# Side-chain swaps in a minibinder for barrier-to-autointegration factor

A lone tryptophan marked this site on barrier-to-autointegration factor, amid largely hydrophobic helices bordered by loops with charged residues. The binder was a helical protein of 63 residues. Every structure and effect on binding described here was computed rather than measured.

Target: MTTSQKHRDFVAEPMGEKPVGSLAGIGDVLSKRLEERGFDKAYVVLGQFLVLRKDEDLFREWLKDTCGANAKQSRDCFGCLREWCDAFL

Starting binder: PMRRFLETMSDSQLLHFFQSLAVAASPSLAEEAKRLGKKAKRSREEAIEAVMELIELFLSSPQ

Predicted complex (target, then binder):
Amino acid sequence: MTTSQKHRDFVAEPMGEKPVGSLAGIGDVLSKRLEERGFDKAYVVLGQFLVLRKDEDLFREWLKDTCGANAKQSRDCFGCLREWCDAFL
Amino acid sequence: PMRRFLETMSDSQLLHFFQSLAVAASPSLAEEAKRLGKKAKRSREEAIEAVMELIELFLSSPQ
Repeated sequence: MTTSQKHRDFVAEPMGEKPVGSLAGIGDVLSKRLEERGFDKAYVVLGQFLVLRKDEDLFREWLKDTCGANAKQSRDCFGCLREWCDAFL
Repeated sequence: PMRRFLETMSDSQLLHFFQSLAVAASPSLAEEAKRLGKKAKRSREEAIEAVMELIELFLSSPQ
């Protein structure tokens, strides 16, 4: 089993008003940095994922540049959003 | 499914979502993003349409 509980919880339902910290890979530190940049809700980060054409390299680089995500954090967040989109979009 | 997702959002969420996408727009898309922003403020239905149009604009642009 390679996905976290956080990942499984996020993809199990529509994201609604969930905070950005609900995304796999996004803990308290990264969520504070994202909030400071105006990305306080998961759906706002989803928007960036869509703008970047769901491209793994582009999205992970954006996340690293925006909040300092490391390789594991950005991979986890990407996979979480990709799976959520496959289920709900 | 995109329309269904957007229809779950409140009016303020729709505008917030649009604005977050528009900030990501390249300079080549800025005028279209501004036109869509005016459309998004007219009504809820037009906000949903403006978000969908903005996303399509990004998806149709050269990478």

## F58I

For the F58I mutant, predicted affinity improved, and it became the parent sequence. In binder helix 4, isoleucine kept phenylalanine's contact with target Val51 and its backbone hydrogen bond to target Arg53. The smaller side chain may have let the binder settle differently: its Met2, Phe5 and Ala24 gained contacts with target Leu89, Met15 and Val51, respectively, although some others were lost.

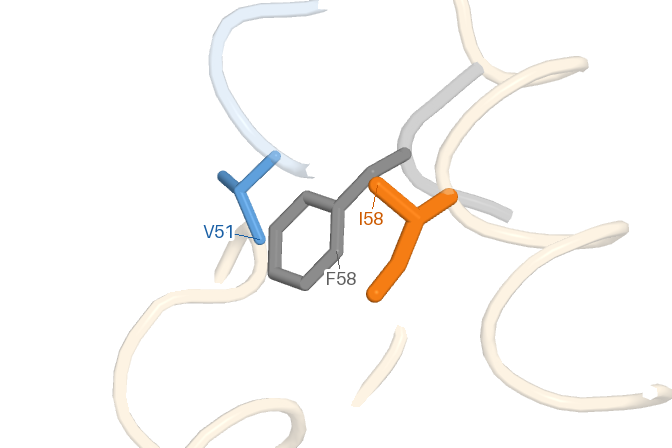
F58I beside target Val51, with the old side chain gray, the new one orange and target residues blue. Each close-up shows one of several predicted models, with close polar atoms joined by dashes; some don't hold up in repeat predictions, and the text doesn't count them.

## A24G

The model said A24G weakened the interface. Ala24, in binder helix 2, had rested against target Val51, whereas glycine only grazed Val51 and Gln48. In this background, the missing methyl group probably cost some packing.

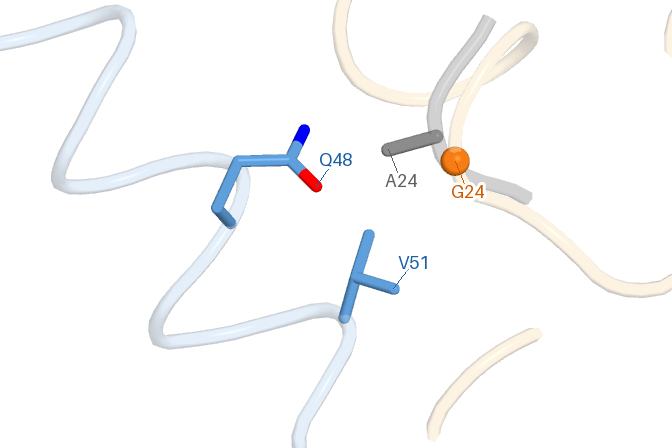
A24G with target Gln48 and Val51.

## H16K

Against the parent sequence, H16K was predicted to bind more weakly. In binder helix 2, lysine still leaned on target Tyr43 but traded histidine's hydrogen bond to it for a salt bridge with target Asp40. The charge pair apparently did not repay that loss.

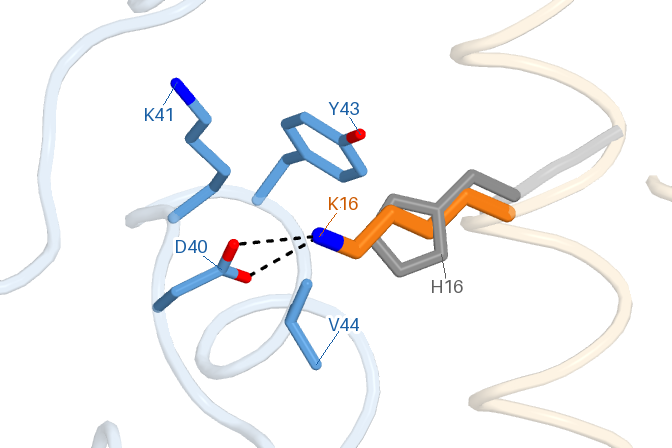
H16K among target Asp40, Lys41, Tyr43 and Val44.

## P1Y+F5M+M9F

P1Y+F5M+M9F was classed as sharply lowering predicted affinity. Binder Phe5, in helix 1, had nestled among target Met15, Leu46, Trp84 and Leu89, and binder Met9 lay against target Tyr43, while Pro1 hardly reached the target. The mutant could not be placed reliably, and no single swap could be blamed.

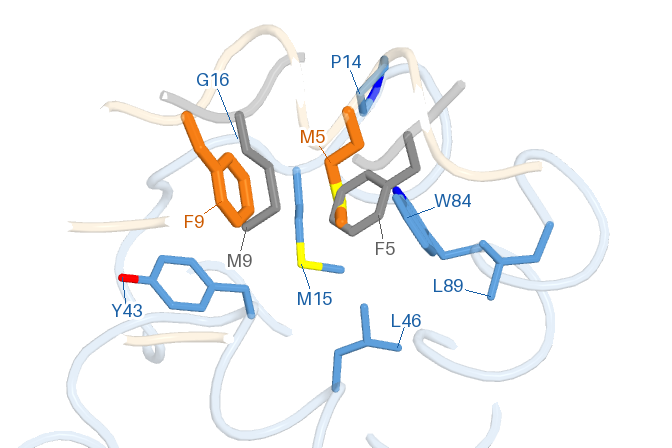
The F5M and M9F swaps near target Met15, Tyr43, Leu46 and Trp84.

## M9Y

With M9Y alone, predicted affinity fell steeply, and no dependable binding geometry emerged. The flexible methionine, in the loop between binder helices 1 and 2, may have fitted against target Tyr43 in a way a rigid ring could not.

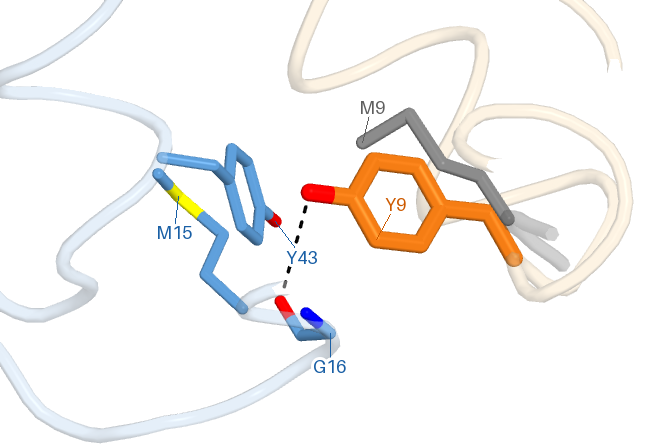
M9Y beside target Met15, Gly16 and Tyr43.

## M2S+I58V+L59G

In the model, M2S+I58V+L59G greatly weakened the interface. Binder Met2, Ile58 and Leu59 had met target Leu89, Val51 and Arg53, respectively. Trimming all three removed nonpolar surface at both ends of the chain, a plausible cause, though the mutant's placement was too uncertain to check.

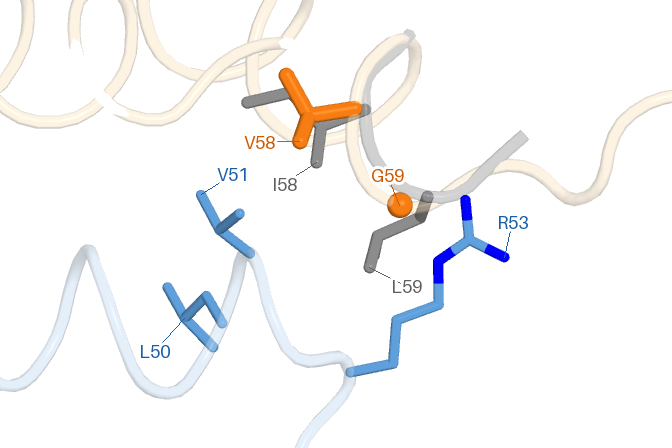
I58V and L59G, laid onto the parent's pose, with target Leu50, Val51 and Arg53.

## F17M+L59K+S60Q

Compared with the parent sequence, F17M+L59K+S60Q was computed to bind far more weakly. It removed binder Phe17's ring from target Tyr43 and put a positive charge where binder Leu59 had met target Arg53, which binder Ser60 only brushed. Lost packing or repulsion could have contributed, but there was no trustworthy complex to inspect.

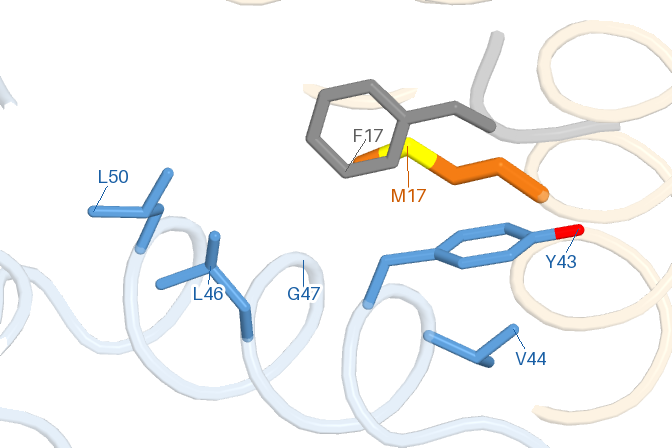
The F17M swap near target Tyr43, Val44, Leu46, Gly47 and Leu50.

## A24S

A24S registered as affinity-lowering in the prediction. The binder's new serine kept the contact with target Val51 and added a hydrogen bond to target Gln48. The contacts alone did not explain the decline; stripping water from the hydroxyl may have cost more than the bond returned.

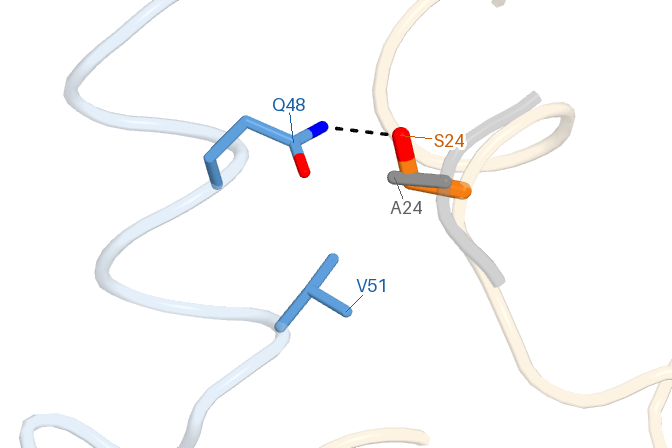
A24S with target Gln48 and Val51.

## M2F

For M2F, predicted affinity declined. In binder helix 1, phenylalanine stayed against target Leu89, as methionine had, and its backbone gained a hydrogen bond to that of target Phe88. Nothing in these contacts accounted for the loss.

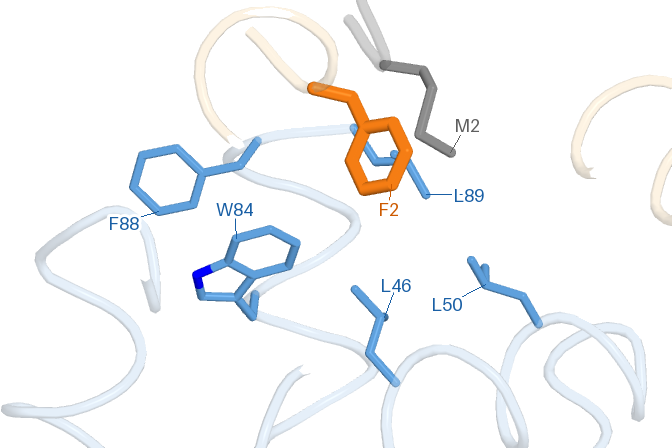
M2F among target Leu46, Leu50, Trp84, Phe88 and Leu89.

## S20V

The model had S20V weakening the interface severely, with no credible docked arrangement. Ser20, in binder helix 2, had only skimmed target Val44. A branched valine may have been too bulky where the helices approached each other.

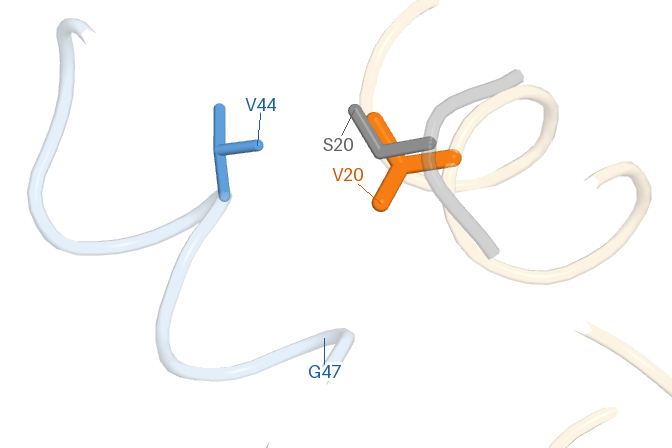
S20V opposite target Val44 and Gly47.

## F5H

Set against the parent sequence, F5H was far weaker in predicted binding and could not be positioned with confidence. A smaller, more polar ring was presumably a poor replacement for binder Phe5 among target Met15, Leu46, Trp84 and Leu89.

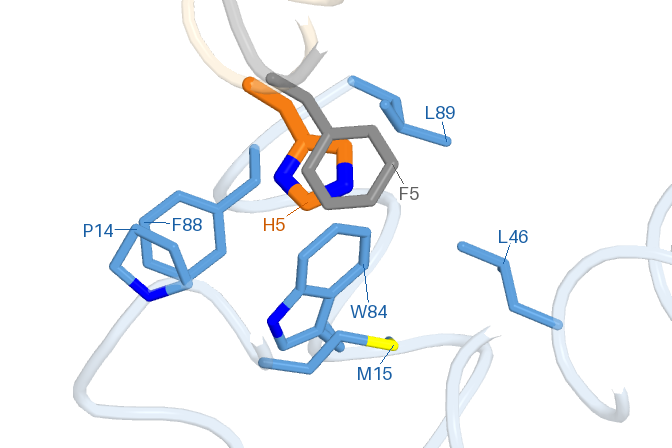
F5H among target Pro14, Met15, Leu46, Trp84, Phe88 and Leu89.

## M2I+L21G+L59M

M2I+L21G+L59M came out as strongly affinity-lowering in the calculation, its binding mode unresolved. Binder Leu21 had covered target Gly47, so glycine there might have left a gap and loosened helix 2. The accompanying swaps, facing target Leu89 and Arg53, could also have mattered.

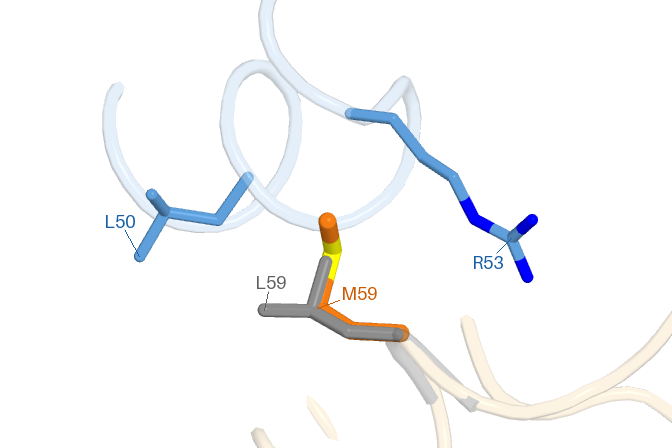
L59M, laid onto the parent's pose, with target Leu50 and Arg53.

## F17L

For F17L, predicted affinity held about steady, and the parent sequence was retained. Binder residue 17 moved from target Tyr43 to Val44 as the pose shifted. Binder Met2 left target Leu89 for Leu50 and Val51, and binder Phe5 exchanged target Met15 and Trp84 for Leu50. One set of hydrophobic contacts seemed to compensate for another.

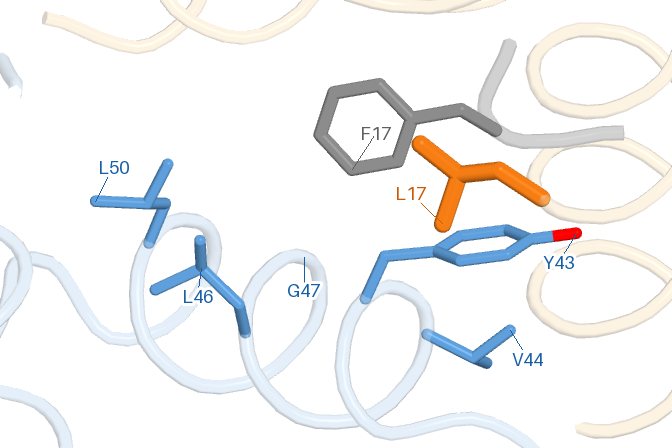
F17L near target Tyr43, Val44, Leu46, Gly47 and Leu50.

## Q13A

The model said Q13A greatly strengthened the interface, and it joined F58I in the parent sequence. In binder helix 2, alanine lost glutamine's hydrogen bond to target Glu17 but still sat against target Glu17 and Tyr43. Binder Ser10 now bonded to that glutamate, suggesting that the short side chain allowed a better fit while a neighbour met the polar need.

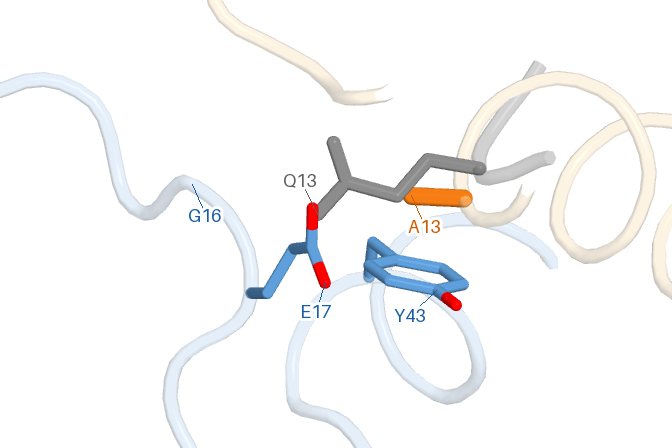
Q13A beside target Gly16, Glu17 and Tyr43.

## L21F

Relative to the new parent sequence, L21F was predicted to be far weaker. Binder Leu21 had lain over target Gly47, and phenylalanine reached target Leu50 and Val51 as well. The wider contact did not help, perhaps because the ring hindered close approach of the helices.

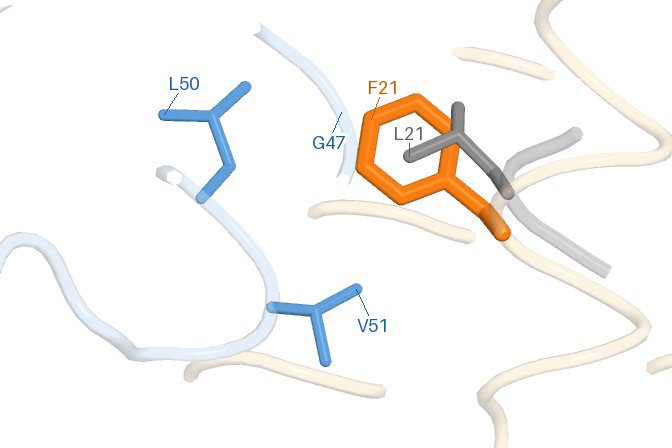
L21F against target Gly47, Leu50 and Val51.

## A24G in the Q13A background

For A24G, predicted affinity this time improved, and the swap was carried forward. Glycine again nearly lost touch with target Val51, but now the binder's N-terminal region adjusted. Its Pro1 and the backbone of Met2 engaged target Phe88, while its Phe5 traded target Leu89 for Pro14. With Ala13 present, losing the methyl group may have permitted a better seating.

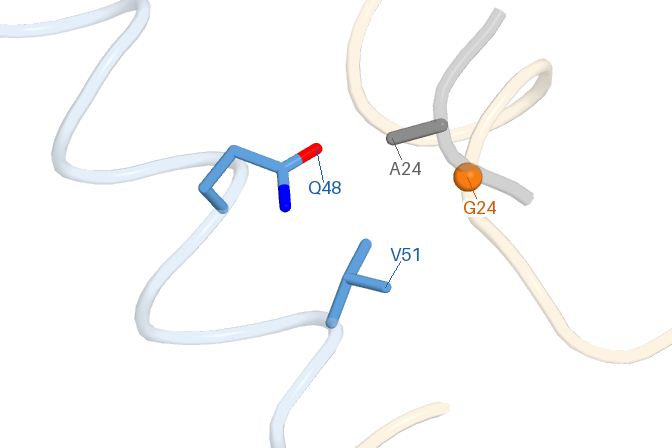
A24G in the Q13A background, with target Gln48 and Val51.

## F5Q+G24L+Q63D

According to the model, F5Q+G24L+Q63D strengthened the interface, and all three swaps entered the parent sequence. Binder Gln5 gave up target Leu46 but kept Pro14, Met15 and Trp84, and it hydrogen-bonded to the target backbone at Met15 and Gly16. Its flexible amide may have reached partners that histidine could not.

Binder Leu24 lay across target Gly47 and Gln48, binder Met2 moved from target Leu89 to Trp84, and binder Asp63 largely lost glutamine's contact with target Arg53. The gain could not be assigned to any one swap.

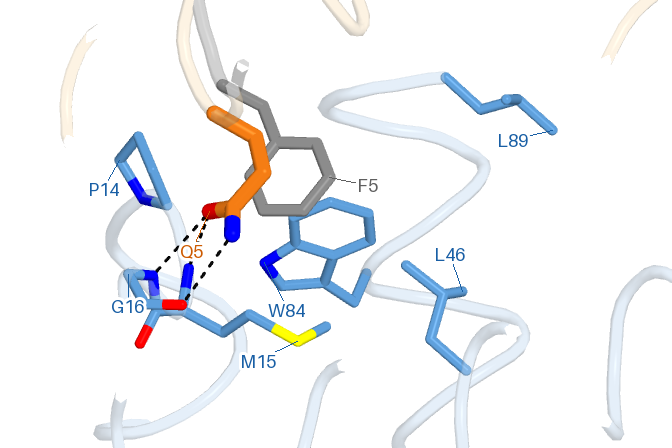
The F5Q swap among target Pro14, Met15, Gly16 and Trp84.

## Q5F+L24G+L29I

Q5F+L24G+L29I was weaker than the parent sequence in predicted binding. Binder Phe5 regained target Leu46 but lost the hydrogen bonds to the target backbone, and binder Gly24 gave up target Gly47 and Gln48. Residue 29, in binder helix 3, made no lasting target contact in either form. This pointed to Gln5, Leu24 or both as useful, though an effect of L29I on the fold remained possible.

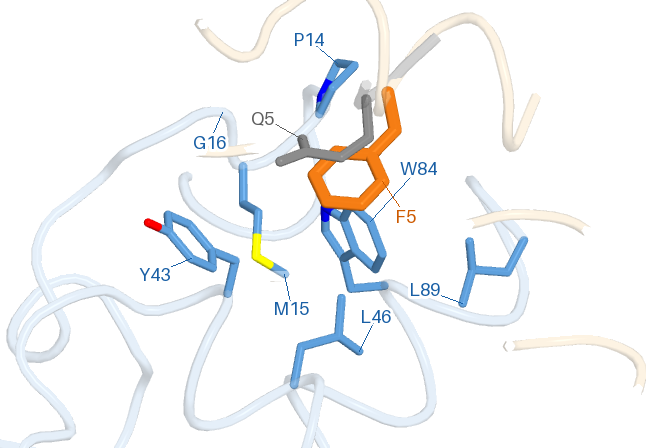
The Q5F swap among target Pro14, Met15, Gly16, Leu46 and Trp84.

## F5Q+Q13A+A24L+F58I+Q63D

The best design overall carried these five swaps. Its predicted binding was far better than that of the start, and its interface was modelled with confidence.

Final binder: PMRRQLETMSDSALLHFFQSLAVLASPSLAEEAKRLGKKAKRSREEAIEAVMELIELILSSPD

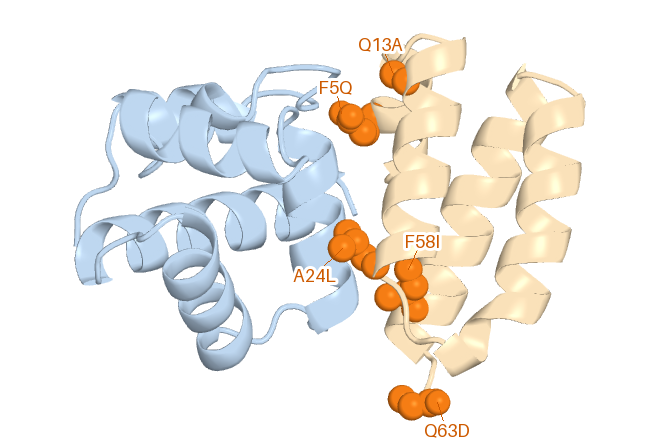
The final complex, with the target pale blue, the binder pale orange and side chains that differ from the start as orange spheres.

The predictions favored surrounding target Tyr43 with a flexible methionine at binder position 9, a small alanine at 13, a hydrogen-bonding histidine at 16 and a hydrophobic residue at 17, with binder Ser10 serving target Glu17. Near target Val44 and Gly47, they preferred serine at binder position 20 and leucine at 21. Along target Leu50, Val51 and Arg53, they favored aliphatic side chains at 58 and 59, with backbone hydrogen bonds to the arginine.

Beside target Trp84, the preferred binder had Met2 and a residue at 5 that could fill the patch: phenylalanine served, and glutamine did better when accompanied by Leu24 and Asp63. The choice at 24 depended on the rest of the sequence. The predictions argued against the aromatic swaps tried at 2, 9 and 21, valine at 20, histidine at 5, and trimming several hydrophobic contacts at once. Nor did they reward a new polar bond for its own sake, whether from lysine at 16 or serine at 24.